# Reshaping a nanobody against an FeS cluster biogenesis protein

The target is an FeS cluster biogenesis domain-containing protein from Bacteroidota, or possibly one domain of it. The nanobody's site is a surface of beta strands and adjoining loops. These designs have no experimental data behind them: structures and binding outcomes alike are predictions.

Target sequence: MKISQKAFEAFDQILREQDIPDASVRIYTVQGCCSPSLQMTVTNKPEPGDQKVEINGLAFYIDSMADAILADVIIDYGTNGFRLERTEKTDN

Starting nanobody: QVQLVESGGGLVQPGGSLRLSCAASGFTFSNAVMNWYRQVPGQGLEWVTSINSEGNTEYADSVKGRFTVSRDNPKSTVSLQMNSLKPEDTGVYYCMARLPGINLSFHWGQGTQVTVSS

Structure prediction before any mutation:
């Protein structure tokens, strides 16, 4: 999983606005009707099986299915908020 | 429970047009940021466009000028008008909602296939 500088700043701001000690972002999947739903929440309590990832001092807890979905994804932040973008492939 | 249902996909010739629609339920639609994504088989998702709660739009460079996103809050629908379609626009198009609040949630529908071919 990668995050852009803009997404990092947005996550950092969100976490600082929380009145929760040791607040982190949890990224996980929820069973959708026909396709997976990806959810992000603020928590200080990871779930069993979550993988901890640190990016520039920001801590993330990621479930195994979300980790697989995000392997080729950059989390970005545009004018209308968070979005997921495919990483640019440099090899053929 | 959140539900998103895309429709309007199909087969179209290069230079043609399609209008996709996404029906939403299970959340306060007027507060959500609505997005369209597309997926080429064997590759990751590509963000296409978004429209926020105030109606402000943003487009990927690859579709700017050809695609127009709109929302109808009373009907809880978001639409994508696709003009001047190219073969590289082929893919499964997903409607995606980003919900507001302390917890951020991203929900996808099932997708609708768009095929641009001679």
């Amino acid at each position: 999983m990668k995050i852009s500088q803009k997404a990092f700043e947005a996550f950092d701001q969100i976490l600082r606005e929380q009145d929760i000690p040791d607040a982190s972002v949890r990224i996980y999947t929820v069973q959708g009707c026909c396709s997976p739903s990806l959810q992000m929440t603020v928590t200080n309590k990871p779930e069993p099986g979550d993988q901890k990832v640190e990016i520039n001092g920001l801590a993330f807890y990621i479930d195994s299915m979300a980790d697989a979905i995000l392997a080729d994804v950059i989390i970005d932040y545009g004018t209308n908020g968070f979005r997921l973008e495919r990483t640019e492939k440099t090899d053929n | 429970q959140v539900q998103l249902v895309e429709s309007g996909g199909g087969l179209v010739q290069p230079g043609g047009s399609l209008r996709l629609s996404c029906a939403a339920s299970g959340f306060t639609f007027s507060n959500a940021v609505m997005n369209w994504y597309r997926q080429v088989p064997g590759q990751g998702l590509e963000w296409v466009t978004s429209i926020n709660s105030e109606g402000n739009t943003e487009y990927a460079d690859s579709v700017k000028g050809r695609f127009t996103v709109s929302r109808d809050n009373p009907k809880s629908t978001v639409s994508l008008q696709m003009n001047s379609l190219k073969p590289e626009d082929t893919g499964v198009y997903y409607c995606m909602a980003r919900l507001p609040g302390i917890n951020l949630s991203f929900h996808w529908g099932q997708g609708t296939q768009v095929t641009v071919s001679s």

Numbering runs sequentially along each chain, not by an antibody scheme. At the outset, the nanobody's CDR2 loop meets target Thr79, Asn80 and Arg83, while CDR3 pairs with the strand bearing target Leu38 and Met40. Every swap is in the nanobody, and each mutant is compared with its parent, the best design so far.

## Ser50 to Asp, Leu104 to Val

We put aspartate in place of Ser50, which hydrogen-bonds to target Asn80, and valine in place of Leu104, which pairs with target Met40's backbone and touches Phe82. By the model's reckoning, this mutant is a stronger binder and becomes the parent.

Both keep their contacts, while Asp50 also rests against Asn80 and Val104 against Met40. Valine suits strands, but either swap could be responsible.

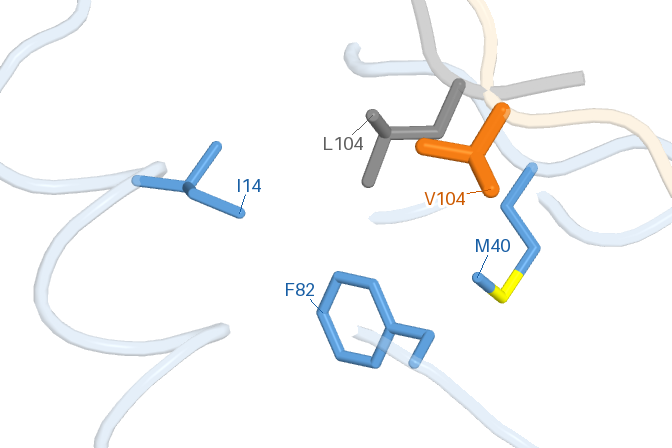
Valine replaces Leu104 near target Ile14, Met40 and Phe82, with the old side chain gray, the new one orange and target residues blue. Each close-up shows one of several predicted models, with close polar atoms joined by dashes; the text follows the consensus of the predictions, so the two can differ.

## Ile51 to Val, Arg98 to Asn

Valine goes in place of Ile51, which grazes target Asn80, and asparagine in place of CDR3's Arg98, which hydrogen-bonds to the backbone of target Asn80 and Phe82 and lies against Gly81 and Phe82. The nanobody is predicted to bind about as well as before, so the parent stays.

Val51 remains peripheral, and Asn98 keeps only the Phe82 bond. Arginine's other contacts seem dispensable.

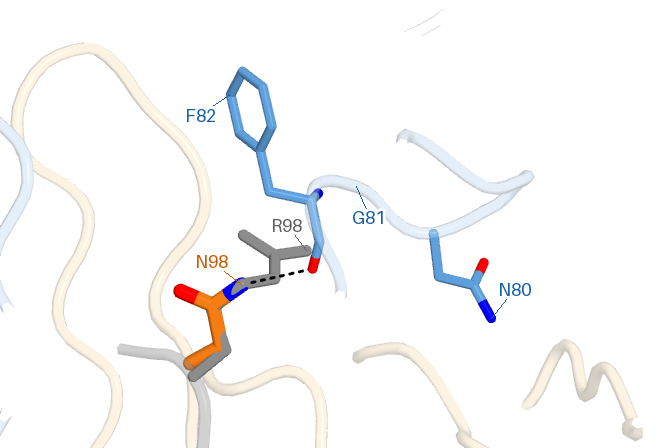
Asparagine replaces Arg98 beside target Asn80, Gly81 and Phe82.

## Ile51 to Glu, Asn52 to Ser

This mutant has glutamate in place of the peripheral Ile51 and serine in place of Asn52, which hydrogen-bonds to target Asn80. Its computed affinity is similar to the parent's, and it is set aside.

Glu51 hardly reaches the target, and Ser52 touches Asn80 without the bond, perhaps affordably because neighbors still hold that residue.

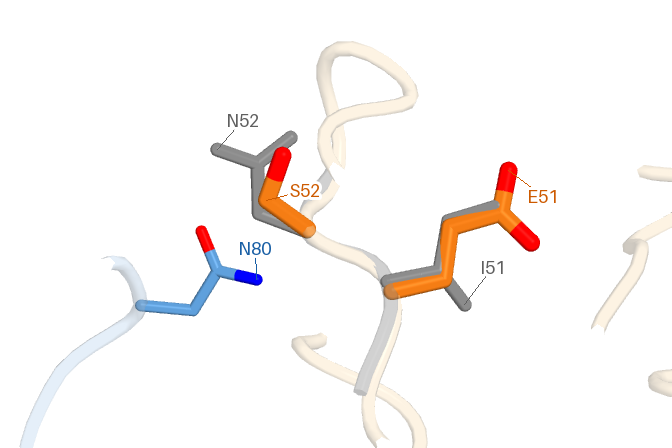
Serine replaces Asn52 and glutamate replaces Ile51 near target Asn80.

## Ile51 to Tyr, Phe106 to Ile

We try tyrosine in place of Ile51, at the interface's edge, and isoleucine in place of Phe106, which pairs with target Leu38's backbone and nestles among Leu38, Met40, Phe82 and Leu84. Following these swaps, the nanobody is expected to bind more weakly, and the parent stands.

No reliable complex emerges. Isoleucine may cover that hydrophobic patch poorly, though bulky tyrosine could also disturb CDR2.

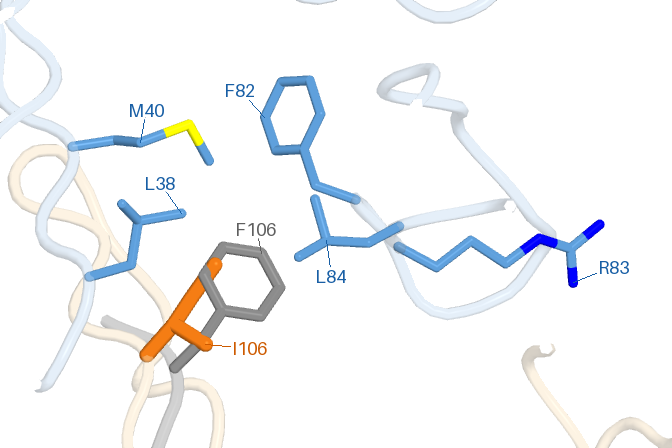
Isoleucine replaces Phe106 near target Leu38, Met40, Phe82 and Leu84.

## Asn56 to Gly, Glu58 to Asp

Glycine goes in place of Asn56, whose backbone bonds to target Asn80, and aspartate in place of Glu58, which bonds to target Thr79 and forms a salt bridge with Arg83. The model rates this mutant as good a binder as the parent, which we keep.

Gly56 retains the backbone bond, and Asp58 still reaches both partners. Either acid apparently serves.

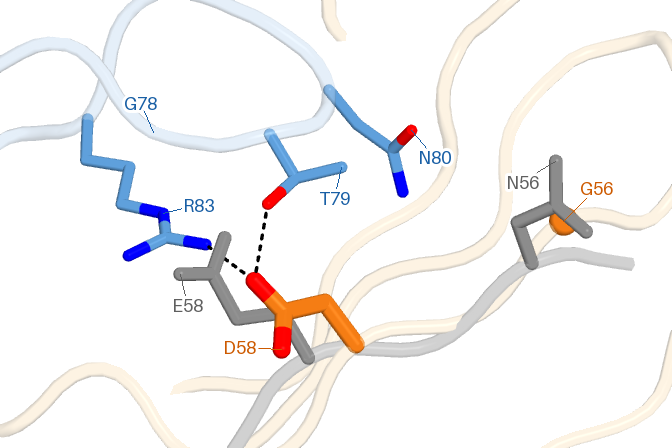
Aspartate replaces Glu58 and glycine replaces Asn56 near target Thr79, Asn80 and Arg83.

## Arg98 to Asn, Ser105 to Gln

Here asparagine stands in place of Arg98, which lies along target Asn80 to Phe82, and glutamine in place of Ser105, which brushes target Leu38 and Gln39. Predicted binding ends up about where it was, leaving the parent unchanged.

Asn98 again bonds only to Phe82's backbone. Gln105 leans on Gln39, a polar surface contact that may be worth little.

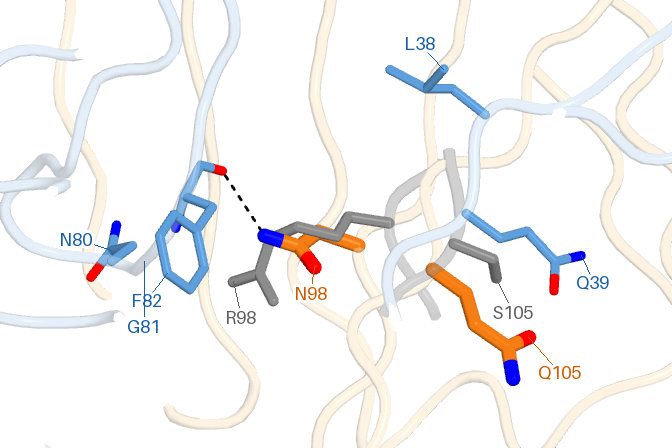
Asparagine replaces Arg98 and glutamine replaces Ser105 near target Gln39, Asn80 and Phe82.

## Asn56 to His, Arg98 to Lys

We put histidine in place of Asn56 and lysine in place of Arg98, both of which hydrogen-bond to target Asn80. Modelled affinity is comparable to the parent's, so neither is carried forward.

His56 preserves its backbone bond, and Lys98 bonds to target Asn80 and Phe82 without arginine's packing, again suggesting that this packing matters little.

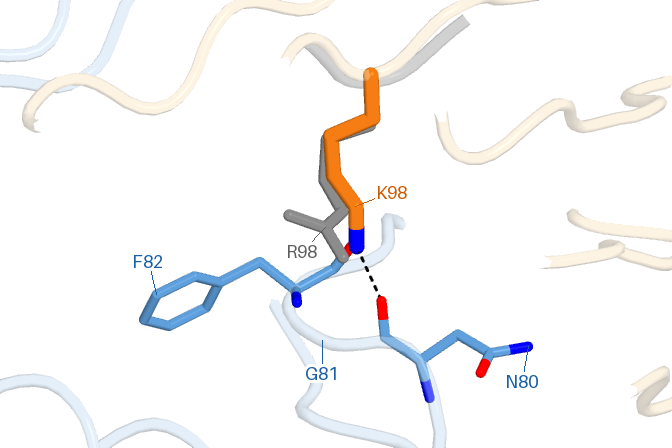
Lysine replaces Arg98 beside target Asn80, Gly81 and Phe82.

## Asn56 to Leu, Ser105 to Glu

Leucine goes in place of Asn56, backbone-bonded to target Asn80, and glutamate in place of Ser105, lightly touching target Leu38 and Gln39. With these swaps, the nanobody is predicted to bind as strongly as before, and the parent remains.

Leu56 adds contact with target Thr79 and Glu105 with Gln39, while nanobody Arg98 loses its Phe82 bond. These small changes may be negligible or may cancel.

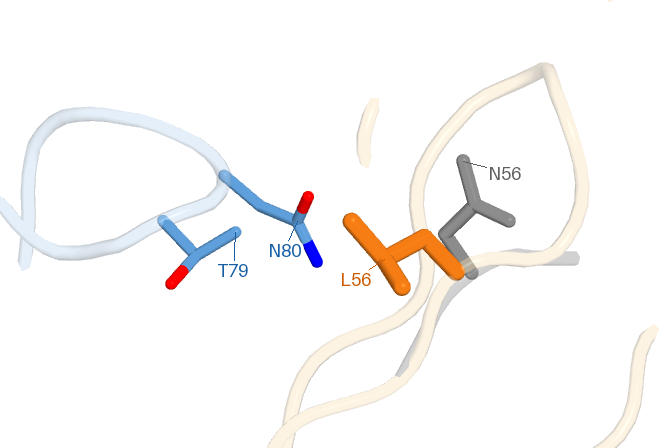
Leucine replaces Asn56 near target Thr79 and Asn80.

## Asn52 to Leu, Phe106 to Ile

This mutant has leucine in place of Asn52, a hydrogen-bond partner of target Asn80, and isoleucine in place of Phe106, on the hydrophobic patch. By the model's reckoning, it is a far weaker binder and is dropped.

The complex cannot be placed reliably. Both mutants carrying Ile106 falter, which casts suspicion on it, though leucine beside polar Asn80 may add to the cost.

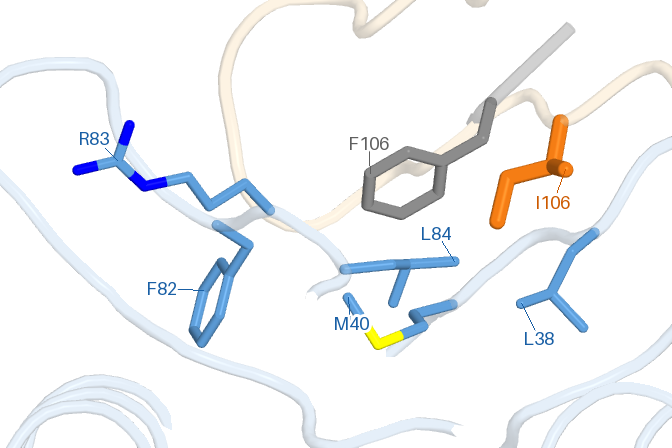
Isoleucine replaces Phe106 beside target Leu38, Met40, Phe82 and Leu84.

## Ile102 to Asp, Asn103 to Ile

In CDR3, we put aspartate in place of Ile102, which has no consistent target contact, and isoleucine in place of Asn103, which hydrogen-bonds to target Thr41. The nanobody ends up binding better in the prediction, giving us a new parent.

Asp102 takes over the Thr41 bond. Ile103 pairs with target Met40's backbone and settles among Ile14, Val25, Met40, Thr41, Val42 and Phe82. Burying a greasy side chain while preserving the polar contact plausibly explains the pair's gain.

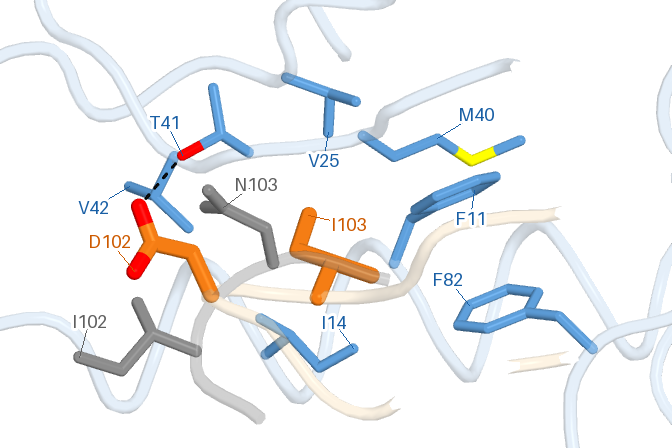
Isoleucine replaces Asn103 and aspartate replaces Ile102 near target Ile14, Val25, Met40, Thr41 and Phe82.

## Asp50 to Gln, Val104 to Glu

Glutamine goes in place of Asp50, bonded to target Asn80, and glutamate in place of Val104, which pairs with and rests on target Met40. Computed affinity is much lower than the parent's, so we discard the mutant.

There is no dependable structure to inspect. A charge in Val104's hydrophobic surroundings is a likely cost, though Gln50 may contribute.

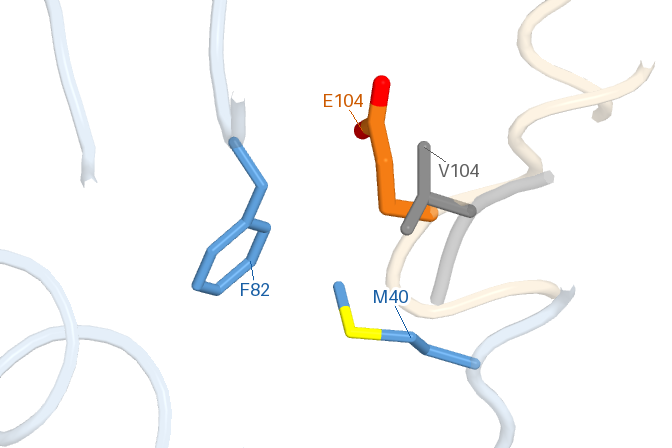
Glutamate replaces Val104 near target Met40 and Phe82.

## Glu58 to Lys, His107 to Trp

We try lysine in place of Glu58, the partner of target Thr79 and Arg83, and tryptophan in place of His107, which now hydrogen-bonds to target Ser37. Following these swaps, the nanobody is expected to bind far more weakly, and the parent stays.

The binding arrangement becomes uncertain. Lysine may repel Arg83, and tryptophan may crowd Ser37; their effects cannot be separated.

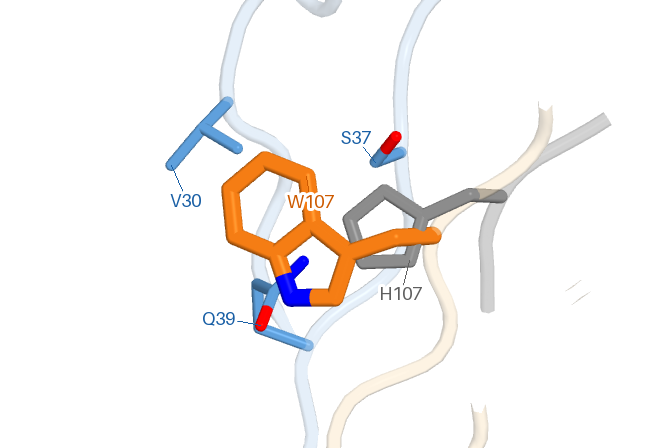
Tryptophan replaces His107 near target Val30, Ser37 and Gln39.

## Ser105 to Asn, Phe106 to Gly

Asparagine goes in place of Ser105, now against target Gln39, and glycine in place of Phe106, which bonds through its backbone to target Ser37 and Leu38 and covers the hydrophobic patch. The model makes this a weaker binder than the parent, which we retain.

The nanobody shifts: Asn105 only skims the target, and Gly106 makes just a backbone bond to Gln39. Losing the ring probably removes an anchor.

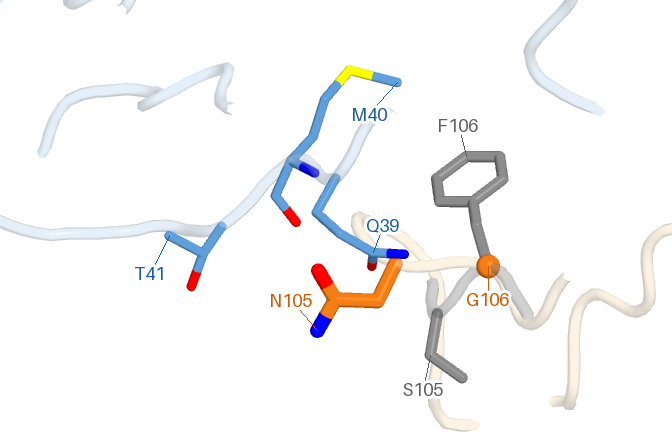
Glycine replaces Phe106 and asparagine replaces Ser105 near target Gln39, Met40 and Thr41, with the old binder overlaid on the new position.

## Asp102 to Tyr, His107 to Leu

This mutant has tyrosine in place of Asp102 and leucine in place of His107, which hydrogen-bond to target Thr41 and Ser37, respectively. Predicted binding ends up worse, so the parent stands.

Both new side chains make only glancing contact. Lost bonds to the target's hydroxyl-bearing residues probably account for the decline.

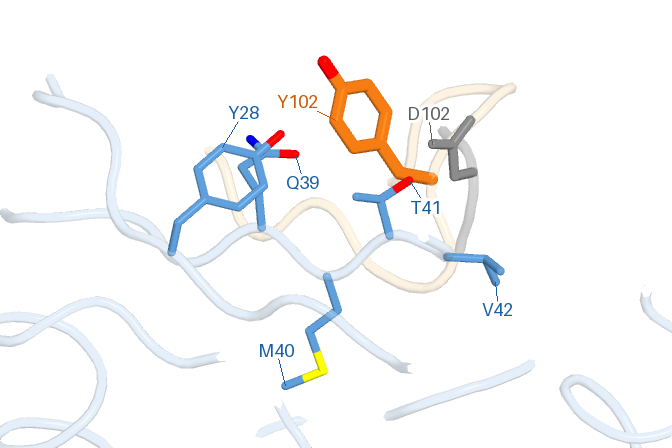
Tyrosine replaces Asp102 near target Met40, Thr41 and Val42.

## Asn56 to Thr, Arg98 to Ser

We put threonine in place of Asn56, backbone-bonded to target Asn80, and serine in place of Arg98, which bonds to target Asn80 and Phe82. Modelled affinity is much higher, and this mutant becomes the parent.

Thr56 keeps the backbone bond, Ser98 scarcely reaches Phe82, and nanobody Glu46 gains a salt bridge with target Arg86. These contacts do not readily explain so large a gain, and neither swap is tested alone.

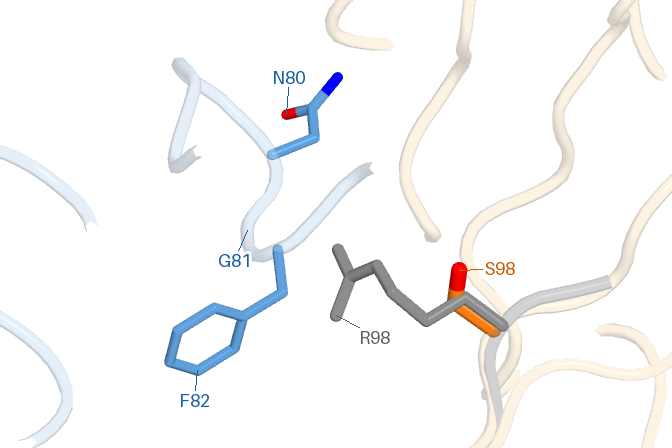
Serine replaces Arg98 near target Asn80, Gly81 and Phe82.

## Val104 to Ala, Phe106 to Leu

Alanine goes in place of Val104 and leucine in place of Phe106, both of which lie against target Met40 and Phe82. Following these swaps, the nanobody is predicted to bind more weakly, and we keep the parent.

Backbone pairing survives, and Leu106 still touches target Leu38 and Leu84, but neither side chain reaches Met40 or Phe82. The smaller pair likely leaves the patch underfilled.

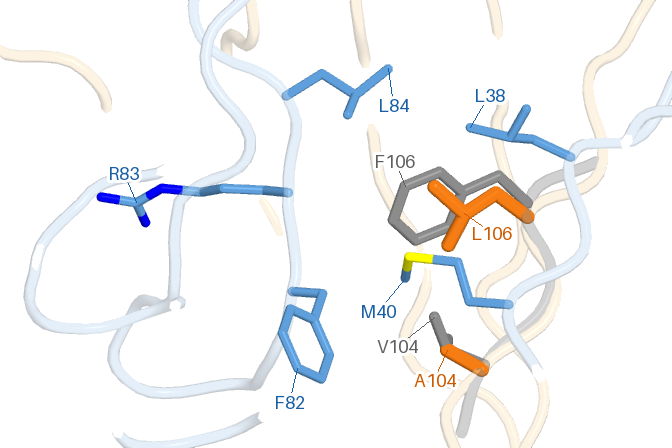
Leucine replaces Phe106 and alanine replaces Val104 near target Leu38, Met40, Phe82 and Leu84.

## The resulting nanobody

The best design carries Asp50, Thr56, Ser98, Asp102, Ile103 and Val104. It is predicted to bind far better than the starting nanobody, with a confidently modelled interface.

Final sequence: QVQLVESGGGLVQPGGSLRLSCAASGFTFSNAVMNWYRQVPGQGLEWVTDINSEGTTEYADSVKGRFTVSRDNPKSTVSLQMNSLKPEDTGVYYCMASLPGDIVSFHWGQGTQVTVSS

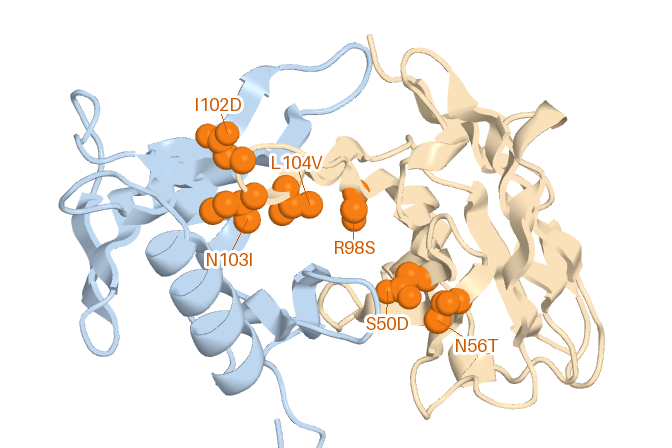
The final complex shows the target in pale blue and the nanobody in pale orange, with side chains that differ from the start as orange spheres.

## What this target wants

The predictions favor a CDR3 that pairs with the target's Leu38 to Met40 strand and fills the adjacent hydrophobic surface. On the nanobody, that means isoleucine at 103 reaching toward target Ile14 and Val25, valine at 104, and phenylalanine at 106 over target Leu38, Met40, Phe82 and Leu84.

Around this core, they favor polar nanobody residues: Asp102 for target Thr41, His107 for Ser37, Asp50 and Asn52 for Asn80, and an acid at 58 for Arg83. Nanobody positions 56, 98 and 105 accept varied side chains, with Thr56 and Ser98 the best combination seen.

Every swap comes paired, so individual blame is tentative. Still, the predictions argue against replacing the nanobody's Phe106, shrinking or charging its Val104, putting a positive charge at 58, or trading its polar residues at 102 and 107 for bulky hydrophobic ones.